# Interface mutations in a nanobody modelled against a Shewanella DUF2057 protein

The nanobody covers a patch of strands and adjoining loops on a DUF2057 family protein from Shewanella. This surface mixes acidic and basic side chains with exposed backbone, a methionine and aromatic rings. All structures and binding effects described here are predicted by computation, and none has been measured.

Target sequence: MKSTIRFFTAITMSLATLGAHAATLTVGDNLMIESVNGKVVENQPATLGEGTHLVELRFSDRYYTNAGSSGTWVQSAPLFTQVTVTQNEVLQLATPELKTEADARQYVKQPRVLVSSDTGRNEQLQLNTQAQLMTQLLTRS

Starting nanobody: QVQLVESGGGLVQAGGSLRLSCAASGSVSRILEMGWYRQAPGKQRELVAAIRRSGRTHYADSVKGRFTLSRDNAKNTVYLQMNSLKPEDTAVYYCNVSTFGEYWGQGTQVTVSS

Computed backbone of the complex, before any changes:
């Protein structure tokens, strides 16, 4: 029976606790961290407590053509993903390699990020629009 | 809002050097790219050089090897070192800062006499 009280306390602490052993999050050159758990992020690295966080990102990159002198921007809407971190973890999110404007325009139709970490993580996270996120939250899947 | 302060232009003999600087202030944390464009009379504004917050650079072919763009992230300032200047480098040089919008300096005149 002693785990019942700790279970309730542990659930509460594991979701919202910002501990002394914060993880750090950076993103690649073509990404911007907009917010974490709805709180605006001004700079990177962002500091994260252990647990799961809703991270808002934007993709933006400029592609220079040989014919054009000014280049062309390709930019996404706000994009969301859940990121789970452990204490002191150093985490980076990056896009796949996007060499051309066409690559980038295709990318923003189905965006994802590659996750790397000092703990050896090597995985991919799907990025969702706000509408997709709300659909997921309002349904079982 | 981002405010830009440009300096370093002027008159120089062909073969000489100038160093332009551009300091950004205000909402600087969201800057993706900083750089320089130039516009000669009767011509369209063209990219000279741009630098990402990682330090990755891009140069127009016409200046590659002669101009060097560097960035001091602590001061949110970029420096354009212009060497081996030619009369065709004569233009108004504009600092550019890109966030999800674009910010432009007032321009600084560079004149290269033969």
């Amino acid at each position: 029976m002693k785990s019942t009280i700790r279970f309730f306390t542990a659930i509460t602490m594991s979701l919202a606790t910002l501990g002394a052993h914060a993880a750090t999050l950076t993103v690649g050159d073509n990404l911007m961290i907009e917010s974490v758990n709805g709180k605006v992020v001004e700079n990177q690295p962002a500091t994260l407590g252990e647990g799961t966080h809703l991270v808002e990102l934007r993709f933006s990159d400029r592609y220079y053509t040989n014919a054009g002198s000014s280049g062309t921007w390709v930019q996404s809407a706000p994009l969301f993903t859940q990121v789970t971190v452990t204490q002191n973890e150093v985490l980076q999110l990056a896009t796949p390699e996007l060499k051309t404007e066409a690559d980038a325009r295709q990318y923003v139709k189905q965006p994802r990020v590659l996750v790397s970490s000092d703990t050896g993580r090597n995985e991919q996270l799907q990025l969702n629009t706000q509408a997709q996120l709300m659909t997921q939250l309002l349904t079982r899947s | 809002q981002v405010q830009l302060v440009e300096s370093g232009g002027g008159l120089v003999q062909a073969g000489g050097s100038l160093r332009l600087s551009c300091a950004a202030s205000g909402s600087v944390s969201r800057i993706l790219e900083m750089g320089w464009y130039r516009q000669a009379p009767g011509k369209q504004r063209e990219l000279v050089a741009a630098i990402r917050r990682s330090g990755r650079t891009h140069y127009a072919d016409s200046v590659k090897g002669r101009f060097t763009l560097s960035r001091d992230n602590a001061k949110n300032t970029v420096y354009l070192q212009m060497n081996s200047l030619k009369p065709e480098d004569t233009a108004v040089y504009y600092c550019n800062v890109s966030t999800f919008g674009e910010y432009w300096g007032q321009g600084t005149q560079v004149t290269v006499s033969s």

Residues are numbered sequentially along each chain, not by an antibody scheme. Each round mutates the current lead, initially the starting nanobody, and mutations carry forward only when a variant becomes the lead.

## Round 1

CDR2 changes from S to H at position 54 and H to Y at position 58. The original residues hydrogen-bond to target D29 and touch target Y64, respectively. The variant scores below the current lead. Both replacements keep those partners, but binder S29 and R52 each lose a contact, so the cost may be indirect.

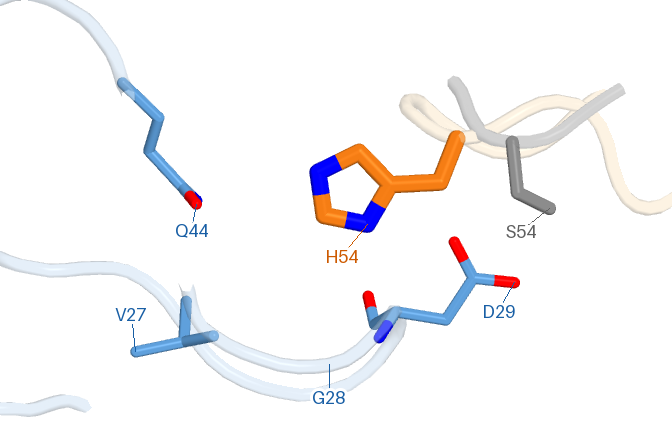
S to H at position 54, with the old side chain gray, the new one orange and target V27, G28, D29 and Q44 blue. Only one of the repeated predictions is pictured each time, with dashes for its possible hydrogen bonds; the text counts only contacts that most of the models share.

## Round 2

The mutation is S to R at position 98 in CDR3, where serine hydrogen-bonds to target R62 and touches target W73. It scores above the current lead and is carried forward. Arginine stays against W73 and hydrogen-bonds to target Q75. Its reach plausibly helps, although binder E102 loses its bonds to target R62 and W73.

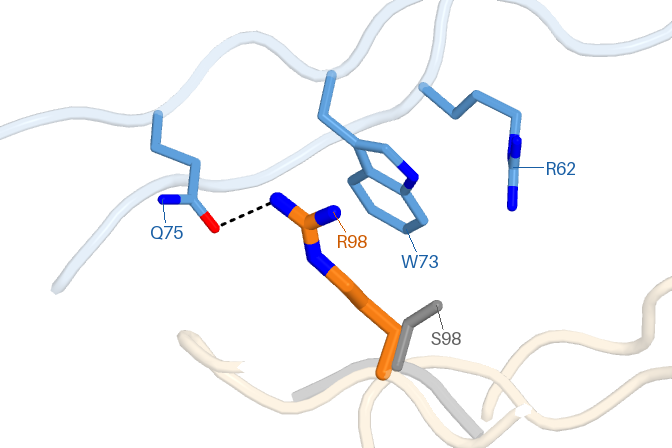
S to R at position 98, beside target R62, W73 and Q75.

## Round 3

This round makes R to T at positions 52 and 98. In CDR2, R52 bonds to the target's D29 backbone and forms a salt bridge with its D61, while binder R98 engages target W73 and Q75. The pair scores far below the current lead. T52 has no stable partner and T98 keeps only W73, suggesting that threonine is too short for these polar contacts.

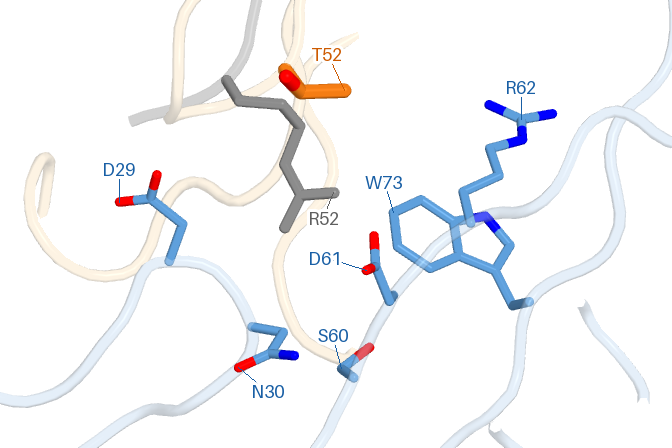
R to T at position 52, near target D29, D61 and W73.

## Round 4

CDR1 takes S to Y at position 29 and L to F at position 32. The serine bonds to the backbone of target E42, and the leucine touches target M32. Scoring above the current lead, this variant replaces it. Y29 lies against target N43 and Q44, and F32 spreads over target N30, L31, M32, R58 and S60. Broader packing probably helps, though neither mutation is tested alone.

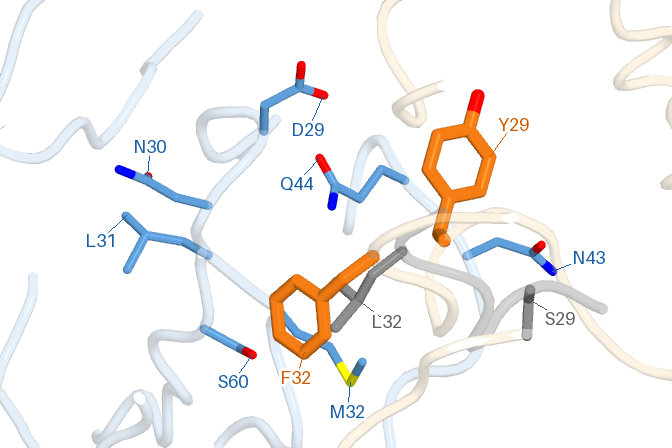
S to Y at position 29 and L to F at position 32, with target M32, N43, Q44 and S60.

## Round 5

V to T at position 28, a CDR1 site without a stable target contact, accompanies R to D at position 98, where arginine rests on target W73. The result scores below the current lead. T28 finds no partner, while D98 touches and hydrogen-bonds to W73. The shorter, oppositely charged side chain may be responsible, but CDR1 contacts also shift.

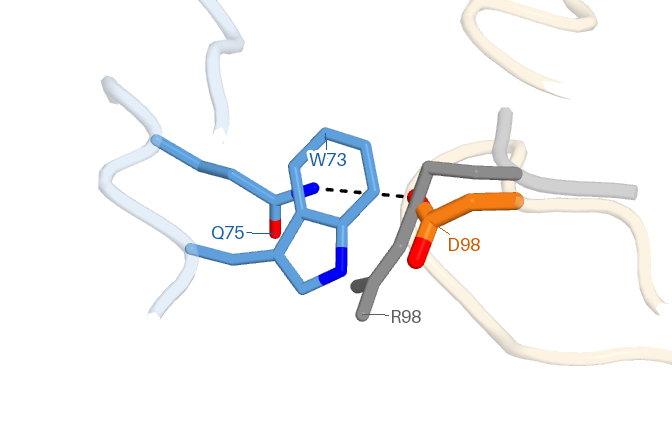
R to D at position 98, beside target W73 and Q75.

## Round 6

V to T at position 28 is now made alone, again replacing a valine with no lasting contact. It scores about level with the current lead and is not retained. Threonine remains unengaged and the same CDR1 shifts recur, which points to D98 as the liability in round 5.

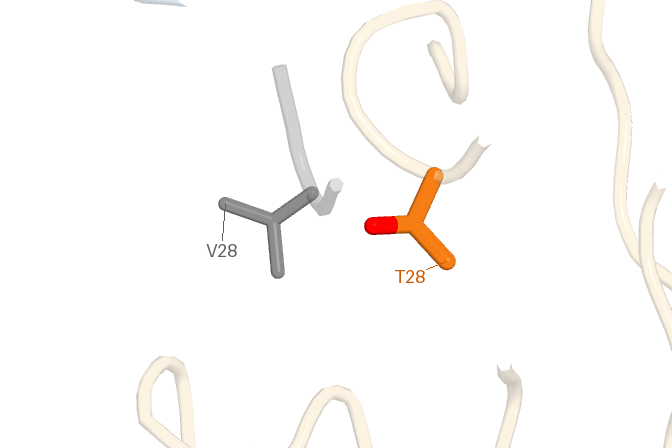
V to T at position 28, with the old binder overlaid on the new pose and no target residue near enough to draw.

## Round 7

The mutation R to F at position 98 replaces the arginine lying against target W73. This design scores below the current lead. The ring contacts target W73 and Q75, so packing alone appears insufficient here, and arginine's charge or flexible polar tip may matter.

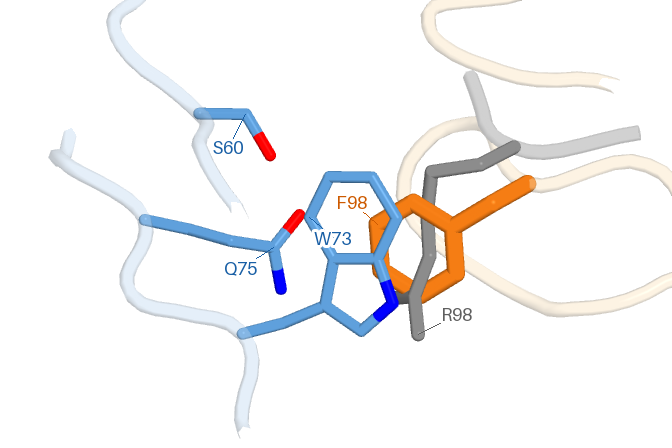
R to F at position 98, with target S60, W73 and Q75.

## Round 8

Y to K at position 29 joins R to K at position 53 in CDR2. The tyrosine touches target N43 and Q44, and the arginine bonds to the backbone of target G28 and L31. The variant roughly ties with the current lead, which stays. K29 touches target E42 and bonds to N43, while K53 preserves the backbone bonds, so lysine seems an adequate substitute in this combination.

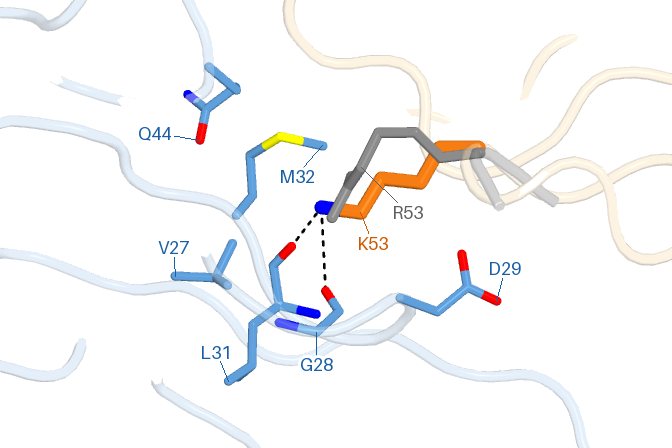
R to K at position 53, near target G28, D29 and L31.

## Round 9

F to L at position 32 is paired with R to T at position 98. The phenylalanine covers the patch around target M32, and the arginine touches target W73. Together they score below the current lead. L32 reaches only M32, while T98 keeps W73. Reduced packing and the lost positive charge could both contribute.

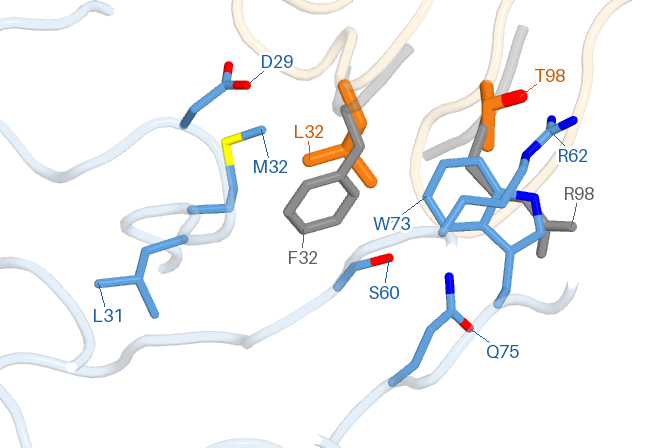
F to L at position 32 and R to T at position 98, with target M32, S60, W73 and Q75.

## Round 10

The mutations are E to Y at position 33 in CDR1 and R to H at position 52. The original residues form salt bridges with target R62 and D61, respectively. This variant scores far below the current lead. Y33 bonds to target D61 and touches R62 and W73, while H52 contacts target D29. Both salt bridges disappear, a likely source of the large drop.

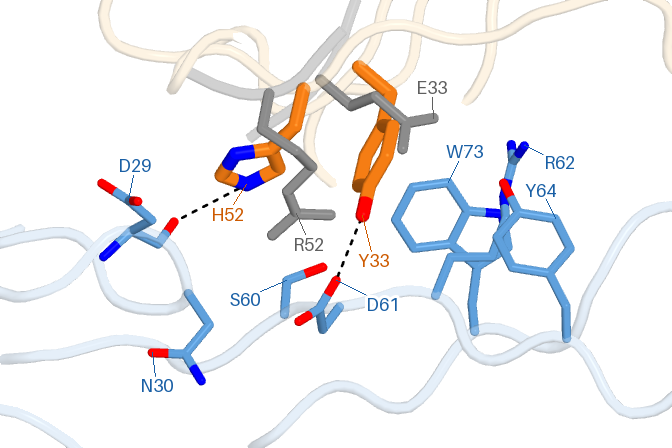
E to Y at position 33 and R to H at position 52, among target D29, D61, R62 and W73.

## Round 11

R to K at position 52 replaces the arginine that engages target D61 and the D29 backbone. The score is essentially unchanged, and the current lead stands. Lysine touches D29 without the backbone bond but keeps the D61 salt bridge, suggesting that positive charge is the main requirement.

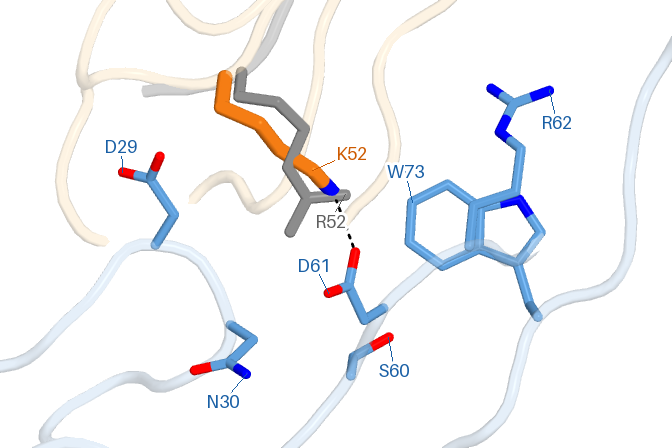
R to K at position 52, near target D29 and D61.

## Round 12

S to T at position 27 in CDR1 comes with R to D at position 53. The serine bonds to target E42 and N43, and the arginine to the backbone of target G28 and L31. The score falls far below that of the current lead. T27 disengages, D53 only grazes target M32, and binder R30 loses its salt bridge with target E34. Aspartate cannot donate to backbone carbonyls and may be repelled by target D29, though its effect is not isolated.

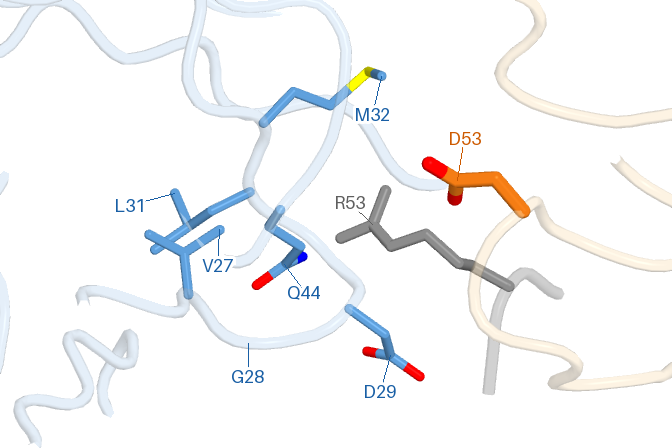
R to D at position 53, with target G28, D29, L31 and M32.

## Round 13

F to I at position 32 and R to F at position 52 alter the residues that cover target M32 and pair with target D61. The combination scores below the current lead. I32 touches only target W73, while F52 lies against target D29, D61 and W73. These contacts apparently fail to make up for the lost packing and salt bridge.

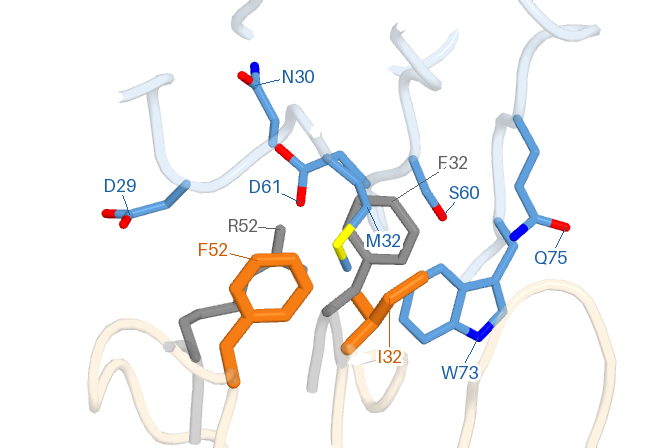
F to I at position 32 and R to F at position 52, with target D29, M32, D61 and W73.

## Round 14

E to D at position 33 shortens a side chain that forms a salt bridge with target R62 and touches target W73. It scores below the current lead. Aspartate keeps both interactions, so its own contacts do not explain the result. Binder F32 does lose touch with target R58, perhaps reflecting a small shift in fit.

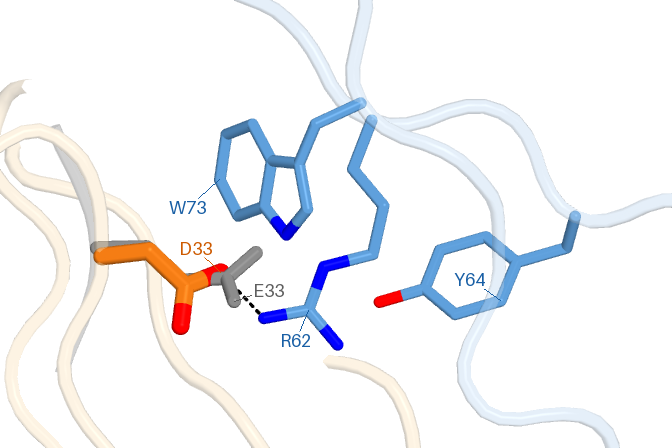
E to D at position 33, beside target R62, Y64 and W73.

## Round 15

CDR3 takes F to Y at position 100 and E to D at position 102. The phenylalanine contacts target R58, Q75 and S76, while the glutamate has no stable partner. The variant scores above the current lead and succeeds it. Y100 keeps R58 and Q75 and adds a hydrogen bond to target E34, while D102 remains free. The new hydroxyl is a plausible cause, but the pair is not separated.

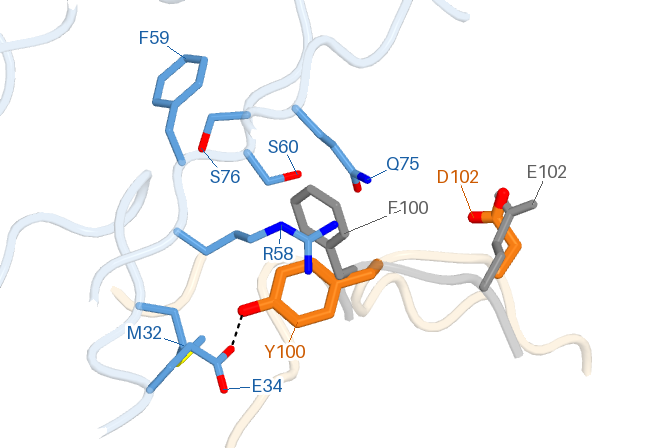
F to Y at position 100 and E to D at position 102, with target E34, R58, Q75 and S76.

## Round 16

F to L at position 32 accompanies R to L at position 56 in CDR2. The phenylalanine spans target N30, L31, M32, S60 and W73, and the arginine forms salt bridges with target D29 and D61. This design scores below the current lead. L32 retains only M32 and L56 disengages, so lost packing and lost charge pairing may share the cost.

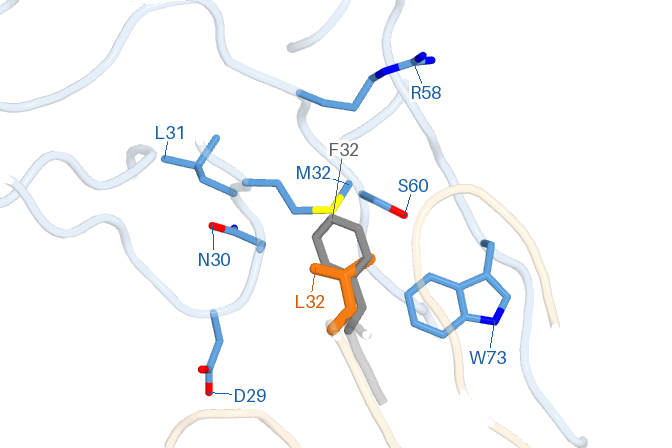
F to L at position 32, among target N30, L31, M32, S60 and W73.

## The resulting design and what the predictions favor

The best design is the round 15 variant, which scores far above the start and has a confidently predicted interface. It carries the new residues Y29, F32, R98, Y100 and D102.

Final nanobody: QVQLVESGGGLVQAGGSLRLSCAASGSVYRIFEMGWYRQAPGKQRELVAAIRRSGRTHYADSVKGRFTLSRDNAKNTVYLQMNSLKPEDTAVYYCNVRTYGDYWGQGTQVTVSS

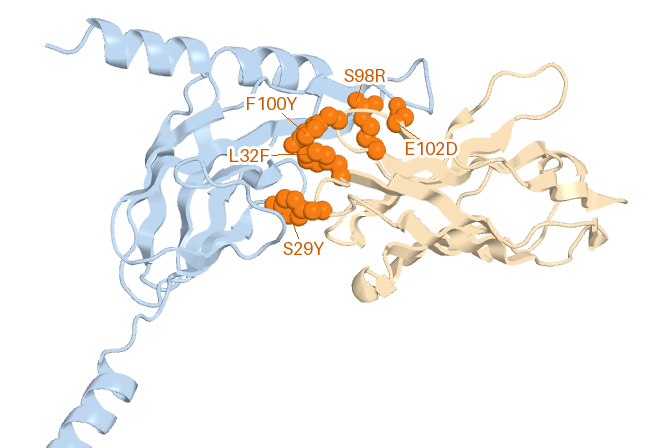
The whole final complex, with the target pale blue, the binder pale orange and side chains that differ from the start as orange spheres.

The predictions favor long, positive side chains in CDR2, facing target D29, D61 and the nearby backbone. Arginine or lysine serves at position 52 and apparently at 53, and R56 adds salt bridges. Opposite target R62, position 33 does better with glutamate than aspartate. Against target W73, arginine is the best residue tried at position 98.

On the evidence of paired mutations, the predictions also favor phenylalanine at 32 over target M32 and tyrosine at 100 near target E34, while position 29 seems to accept tyrosine or lysine. Binder R30, Y37 and L47 contribute contacts but are never varied. For predicted binding, the changes to avoid are removing CDR2's positive charges, placing an acid at 53 or 98, and trading the ring at 32 for a smaller aliphatic side chain.